The target is a nucleotidyltransferase domain-containing protein from Bacillota, and the binder is a nanobody.

Target sequence: MISDSEMEKYIEGWRRRADQARRRMEEQAREAFAAAKRLAGMLAAEPGVRRVWLYGSLAGYFKGYRRFEEDSDIDLAVEGLPPKDYFPVLARLNRELERNVDLIDLDACPAALKEAVQERGILLYERPELAADPCQRTAGPG

Starting nanobody: QVQLVESGGGLVQAGGSLRLSCAASGSIFRFSARGWYRQAPGKQRELVAAISGNGLTGYADSVKGRFTLSRDNAKNTVYLQMNSLKPEDTAVYYCNVLNYRGYWGQGTQVTVSS

Here is the predicted structure of the unmutated complex.
Amino acid sequence: MISDSEMEKYIEGWRRRADQARRRMEEQAREAFAAAKRLAGMLAAEPGVRRVWLYGSLAGYFKGYRRFEEDSDIDLAVEGLPPKDYFPVLARLNRELERNVDLIDLDACPAALKEAVQERGILLYERPELAADPCQRTAGPG
Amino acid sequence: QVQLVESGGGLVQAGGSLRLSCAASGSIFRFSARGWYRQAPGKQRELVAAISGNGLTGYADSVKGRFTLSRDNAKNTVYLQMNSLKPEDTAVYYCNVLNYRGYWGQGTQVTVSS
Repeated sequence: MISDSEMEKYIEGWRRRADQARRRMEEQAREAFAAAKRLAGMLAAEPGVRRVWLYGSLAGYFKGYRRFEEDSDIDLAVEGLPPKDYFPVLARLNRELERNVDLIDLDACPAALKEAVQERGILLYERPELAADPCQRTAGPG
Repeated sequence: QVQLVESGGGLVQAGGSLRLSCAASGSIFRFSARGWYRQAPGKQRELVAAISGNGLTGYADSVKGRFTLSRDNAKNTVYLQMNSLKPEDTAVYYCNVLNYRGYWGQGTQVTVSS
């Protein structure tokens, strides 16, 4: 017959392992987000890039509507990247990390996908002049 | 996690055509860039054609003008239309997420007889 003391030791061991796994997962999510920010910086340095978004499971995790999985891809979306640069840039982003990186060109995607990224994603980069509402600029002198 | 399955290969005479399919299975629809690769006996796997999530395409010089990529988002499938096939196109063809470092499927055999 297992004593109450022996049962408490087993439960404590299981709780300790669960806490360690949770903390490890949270740390990996933070590392993946930091990596996404570095990749956004690489994209921001490309001529023409206006905005970079994080979307997918990592974005959903930090916005509270998805669970993070250890092997999740880093899913990025970009506005302003010239089409000729898409494949070379994607290859360079994938060489930067051991984690797989995916990139969507929002300038040429269906409106539903663009809206989903803008609604559920996290903005990682925006060109400073675009941070002001472009629709508020007037055609007046100046 | 996306499972990608290649199909549509076969035996065809030089000058003929084949259409390969790359079907994604799973609960999450992804707009990942996908590539078709091929590996002839004794050679390294090479990228033949790539398509972005939103339809940008790129081709190896050896297949430009003969191969055409397309994408059907409703079916979550990428197609490789191969026209004017040559014996040099004989290989196992693989589909994968572009630049993916994980596992490869079994591929689909394309054999072009002279």

The site on the target combines a helical face (P83, Y86, F87, L90, N94), a loop (E98 to N100) and a strand carrying D102, I104 and D105. Y55, D73 and a mostly nonpolar stretch from A108 to L113 complete it. Numbering is sequential along each chain and follows no antibody scheme. All structures and outcomes here are computed predictions, and none comes from an assay.

## Round 1: position 31

We first assess F to H at position 31, and its predicted binding is weaker than that of the starting design. F31, in the binder's CDR1, rests against target L113. The variant cannot be placed reliably, but a smaller, more polar ring is plausibly a poorer partner for leucine.

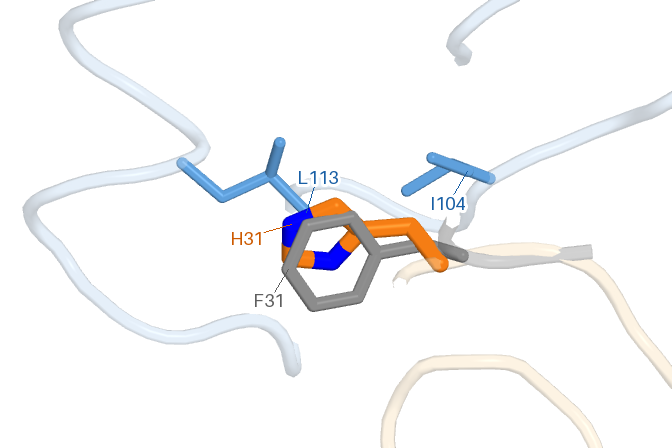
F to H at position 31, overlaid on the earlier pose, with the old side chain gray, the new one orange, and target I104 and L113 blue. Here and below, any dashes link polar atoms that lie close in one sampled model; only those that persist from model to model count as bonds in the text.

## Round 2: position 99

Mutating N to G at position 99 yields a looser predicted binder. N99, in CDR3, lies against target N94. No dependable pose emerges, though glycine removes that side chain and may also make the loop more mobile.

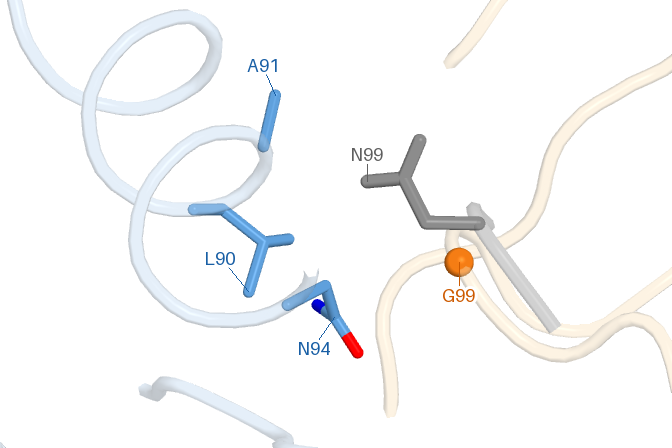
N to G at position 99, overlaid on the earlier pose, with target L90, A91 and N94.

## Round 3: positions 32 and 100

With S to N at position 32 and Y to D at position 100, predicted binding falls. Binder S32 hydrogen-bonds to target D102, and binder Y100 leans on target N100. The new arrangement is uncertain, and either mutation could be responsible.

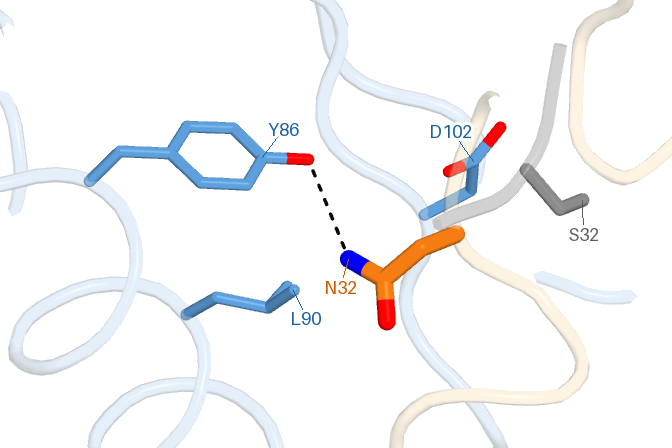
S to N at position 32, with target Y86, L90 and D102.

## Round 4: positions 31 and 33

The next variant carries F to L at position 31 and A to V at position 33, and its modelled binding is weaker. Leucine replaces the ring touching target L113, while valine adds bulk where the binder's backbone hydrogen-bonds to target D102. Without a trustworthy pose, we cannot tell which matters.

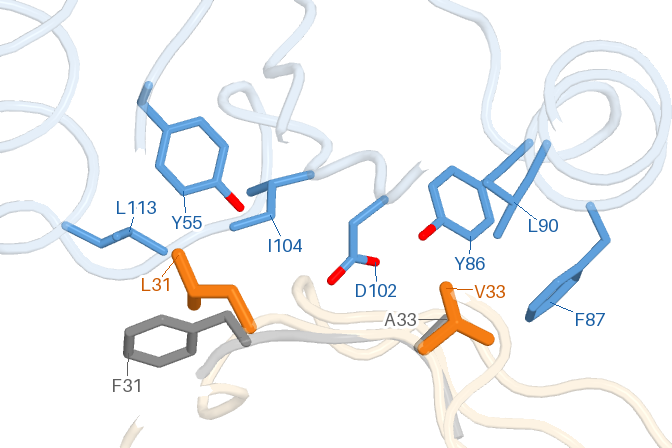
F to L at position 31 and A to V at position 33, overlaid on the earlier pose, with target residues including D102 and L113.

## Round 5: position 32

Changing S to M at position 32 yields a much looser predicted binder. Methionine cannot donate serine's hydrogen bond to target D102, and it needs more room. Crowding is a reasonable guess, although the variant's placement is unresolved.

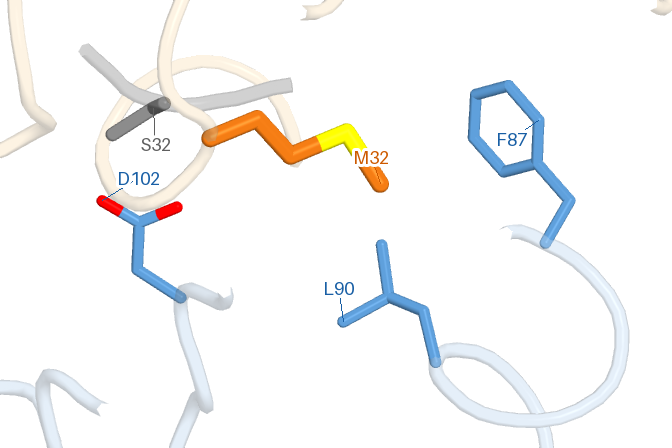
S to M at position 32, with target F87, L90 and D102.

## Round 6: positions 57 and 98

With T to I at position 57 and L to I at position 98, computed binding falls. Binder T57 only grazes target F87, whereas L98 packs against it. Isoleucine branches closer to the backbone and may fit less well at 98, but there is no reliable pose, and the mutations are not separated.

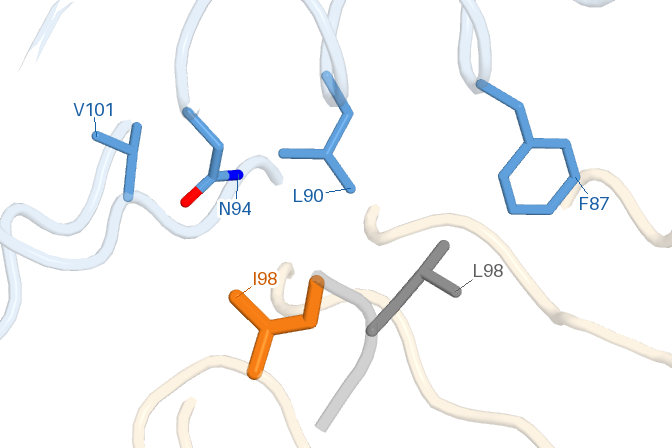
L to I at position 98, overlaid on the earlier pose, with target F87, L90, N94 and V101.

## Round 7: position 54

Here we assess N to G at position 54, and predicted binding is far stronger than at the start. This becomes the best design so far.

N54, in CDR2, hydrogen-bonds to the backbone of target D105 and sits against A108 and C109. Glycine merely brushes the latter two. Elsewhere, binder F29 gains contact with target I104, and binder S32 loses its bond to D102. The lost contacts do not explain an improvement. Perhaps glycine relieves a strained turn or lets the nanobody settle more favorably.

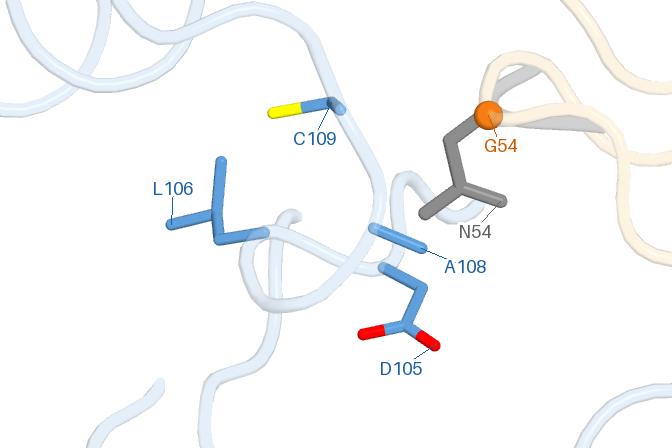
N to G at position 54, with target D105, L106, A108 and C109.

## Round 8: positions 51 and 100

Adding I to P at position 51 and Y to L at position 100 yields a far looser predicted binder than the G54 design. Binder I51 hardly reaches target F87, so proline might act by distorting the strand leading into CDR2. Leucine removes the ring lying against target N100. No clear pose distinguishes these explanations.

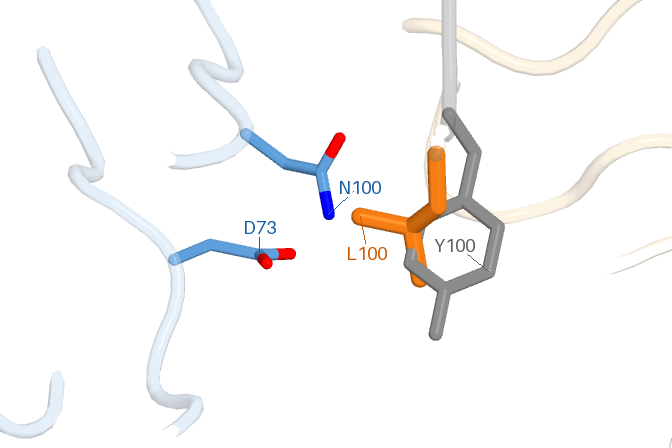
Y to L at position 100, overlaid on the earlier pose, with target D73 and N100.

## Round 9: position 99

With N to D at position 99, predicted binding falls sharply. The side chain beside target N94 keeps roughly its shape but becomes negative. Its new contacts are uncertain, though repulsion from the site's acidic residues would fit the result.

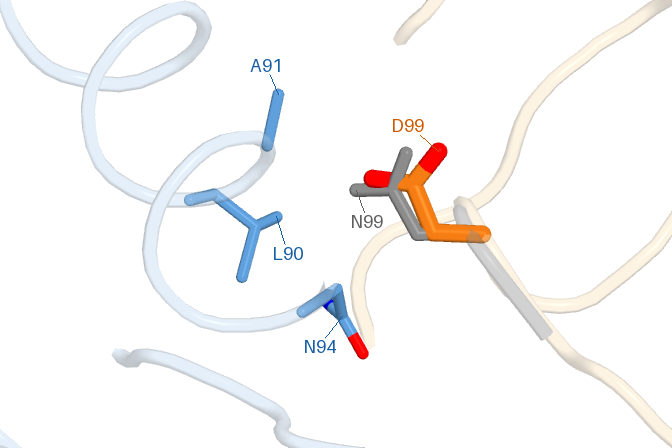
N to D at position 99, with target L90, A91 and N94.

## Round 10: positions 31 and 99

This variant combines F to Y at position 31 with N to K at position 99, and its computed binding is stronger than that of the best design so far. Both mutations carry forward.

Binder Y31 covers target P110 and L113, as F31 does in the preceding design. Binder K99 trades the contact with target N94 for D73, N100 and D102, forming salt bridges to both aspartates. Binder S32 regains its bond to D102, Y100 shifts its packing from target N100 to N94, and R101 loses hydrogen bonds to the target backbone at N94 and L97. The charge pairing looks attractive, but this round alone cannot divide the credit.

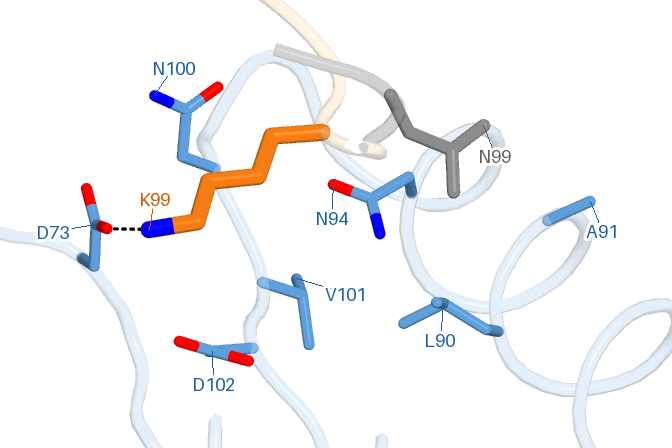
N to K at position 99, with target residues including D73, N94, N100 and D102.

## Round 11: positions 33 and 98

Introducing A to G at position 33 and L to F at position 98 yields a much looser binder in the prediction. Binder A33 lightly touches target Y86, L90 and D102, and binder L98 nestles against F87 and L90. The variant has no convincing placement. Glycine may loosen CDR1, or phenylalanine may crowd the target helix.

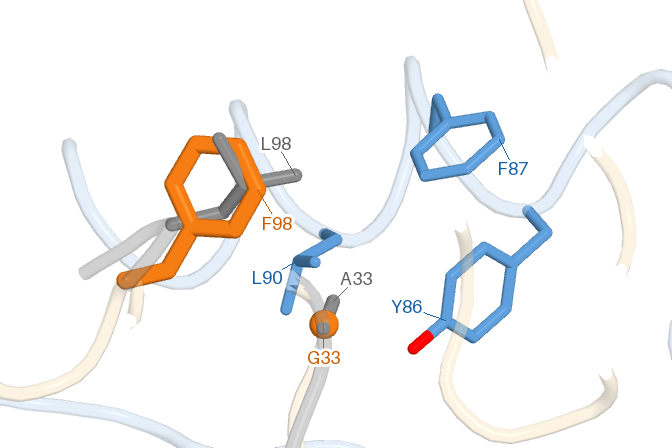
L to F at position 98 and A to G at position 33, overlaid on the earlier pose, with target Y86, F87 and L90.

## Round 12: positions 32 and 101

With S to K at position 32 and R to D at position 101, expected binding drops steeply. Beforehand, binder S32 bonds to target D102, and the backbone of binder R101 to target N100. The new contacts are unresolved. Lysine may be too long despite its complementary charge, and aspartate may be unwelcome near target E98.

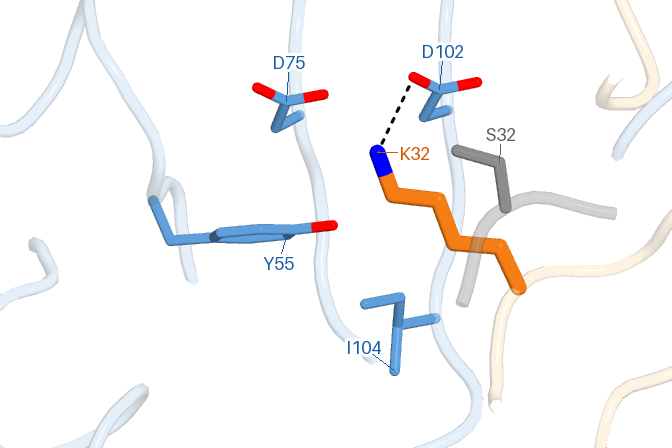
S to K at position 32, with target Y55, D75, D102 and I104.

## Round 13: positions 99 and 100

Now we assess K to N at position 99 with Y to P at position 100, and predicted binding is far weaker. Binder N99 returns to target N94, giving up both salt bridges. Binder Y100 makes backbone hydrogen bonds to target N94 and N100 and lies along N94, E98 and R99. Proline, which lacks both an aromatic ring and a backbone NH, keeps no stable contact. Both losses could contribute.

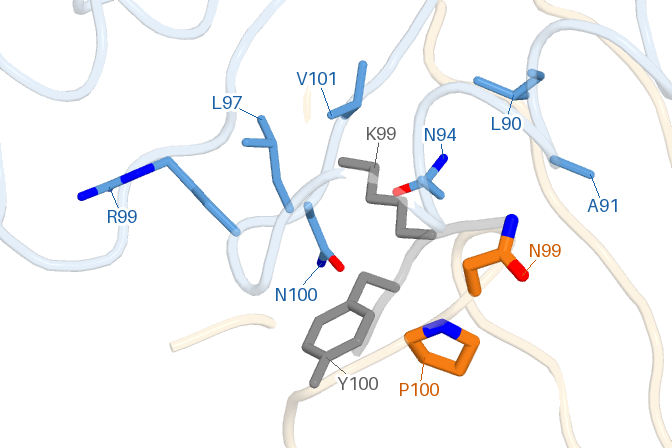
K to N at position 99 and Y to P at position 100, with target residues including N94, R99 and N100.

## Round 14: position 99

Applied alone, K to N at position 99 yields a looser predicted binder. The salt bridges to target D73 and D102 disappear, and several starting contacts return without compensating. Because binder Y31 stays, this isolates a benefit from lysine. The milder loss also suggests that proline does harm of its own in round 13.

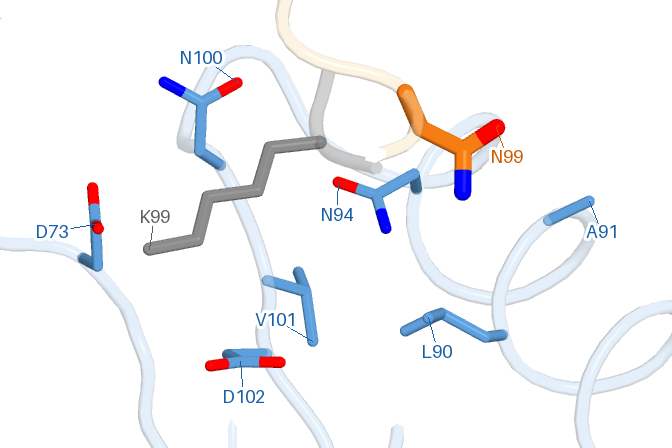
K to N at position 99, with target residues including D73, N94 and D102.

## Round 15: positions 58 and 100

With G to K at position 58 and Y to F at position 100, predicted binding rises, and both mutations are kept. Binder K58 lies against target F87, which glycine scarcely reaches, presumably using its long aliphatic stem. Binder F100 preserves tyrosine's backbone bonds and packing, so the hydroxyl appears dispensable. Binder S32 again loses its bond to target D102. The added packing could explain the gain, but neither mutation is tested alone.

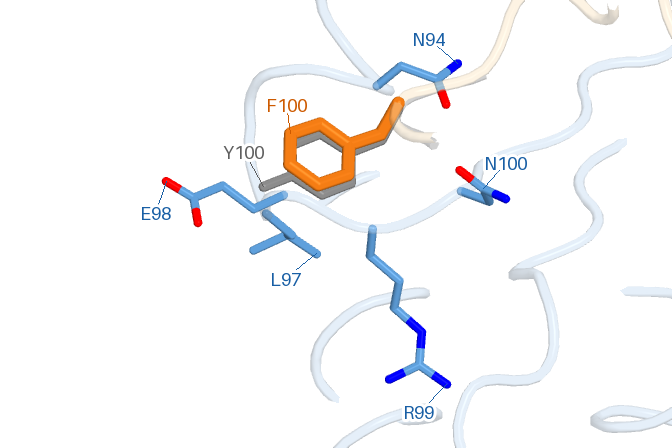
Y to F at position 100, with target N94, L97, E98, R99 and N100.

## Round 16: position 56

For L to R at position 56, modelled binding is weaker than that of the best design so far. Binder L56 spans target P83 and Y86, while arginine retains only P83. This patch seems to prefer a compact hydrophobic side chain to a long charged one.

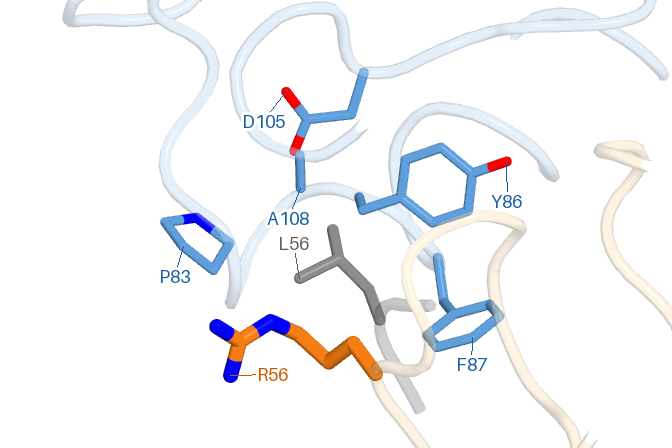
L to R at position 56, with target residues including P83, Y86 and F87.

## Round 17: positions 29 and 98

Together, F to V at position 29 and L to W at position 98 yield a far looser predicted binder. Binder F29 reaches target Y55 and I104, whereas valine holds neither. W98 still meets target F87 and L90, but binder K99 loses its salt bridge to D102, and F100 its packing against target R99. Regained contacts at binder S32 and L56 do not compensate. Tryptophan may displace its neighbors, though the missing ring at 29 could matter as much.

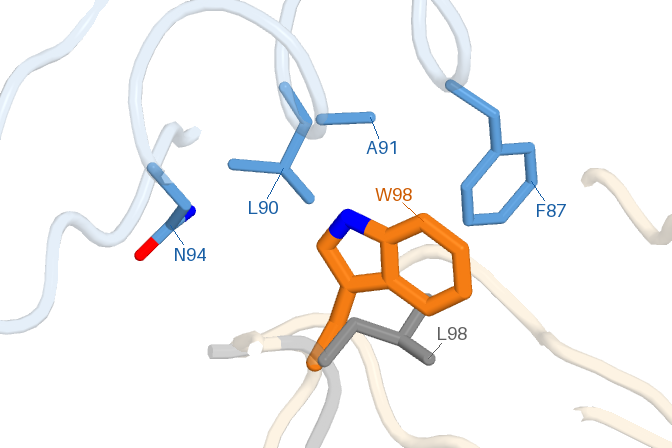
L to W at position 98, with target F87, L90, A91 and N94.

## What this target wants

The best design overall comes from round 15 and is predicted to bind far better than the start, with a confidently modelled interface. Its new residues are Y31, G54, K58, K99 and F100.

Final nanobody: QVQLVESGGGLVQAGGSLRLSCAASGSIFRYSARGWYRQAPGKQRELVAAISGGGLTKYADSVKGRFTLSRDNAKNTVYLQMNSLKPEDTAVYYCNVLKFRGYWGQGTQVTVSS

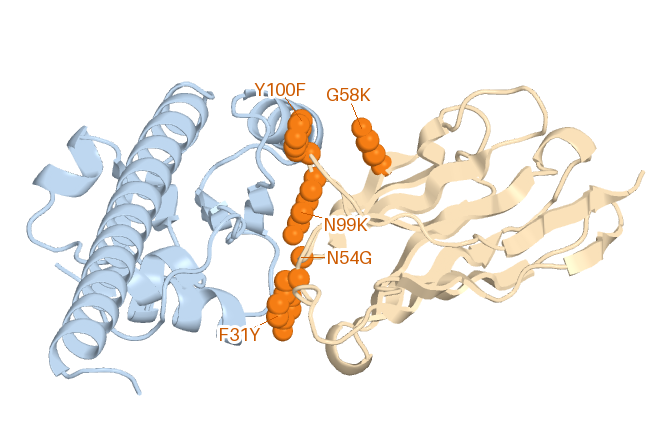
The final complex, with the target pale blue, the binder pale orange and side chains that differ from the start as orange spheres.

The predictions favor nonpolar cover for the target helix from P83 to L90, supplied by binder A50, L56, L98 and probably the stem of K58, with S52 against target Y86. They also favor aromatic rings at binder 29 against target Y55 and I104, at 31 against P110 and L113, and at 100 along N94, E98 and R99, although the evidence at 29 and 100 comes from paired mutations. Backbone hydrogen bonds from binder 100 and 101 help hold CDR3 to the target.

The clearest individual preferences are glycine at binder 54 and lysine at 99, facing target D73 and D102. Serine at binder 32 seems useful more for its small size than for its hydrogen bond, which two improved designs lose.

In the binder, the predictions argue against histidine at 31, methionine at 32, arginine at 56, and glycine or especially aspartate at 99. Less certainly, because the mutations come in pairs, they discourage proline at 51 or 100, aspartate at 100 or 101, and replacing A33 or L98.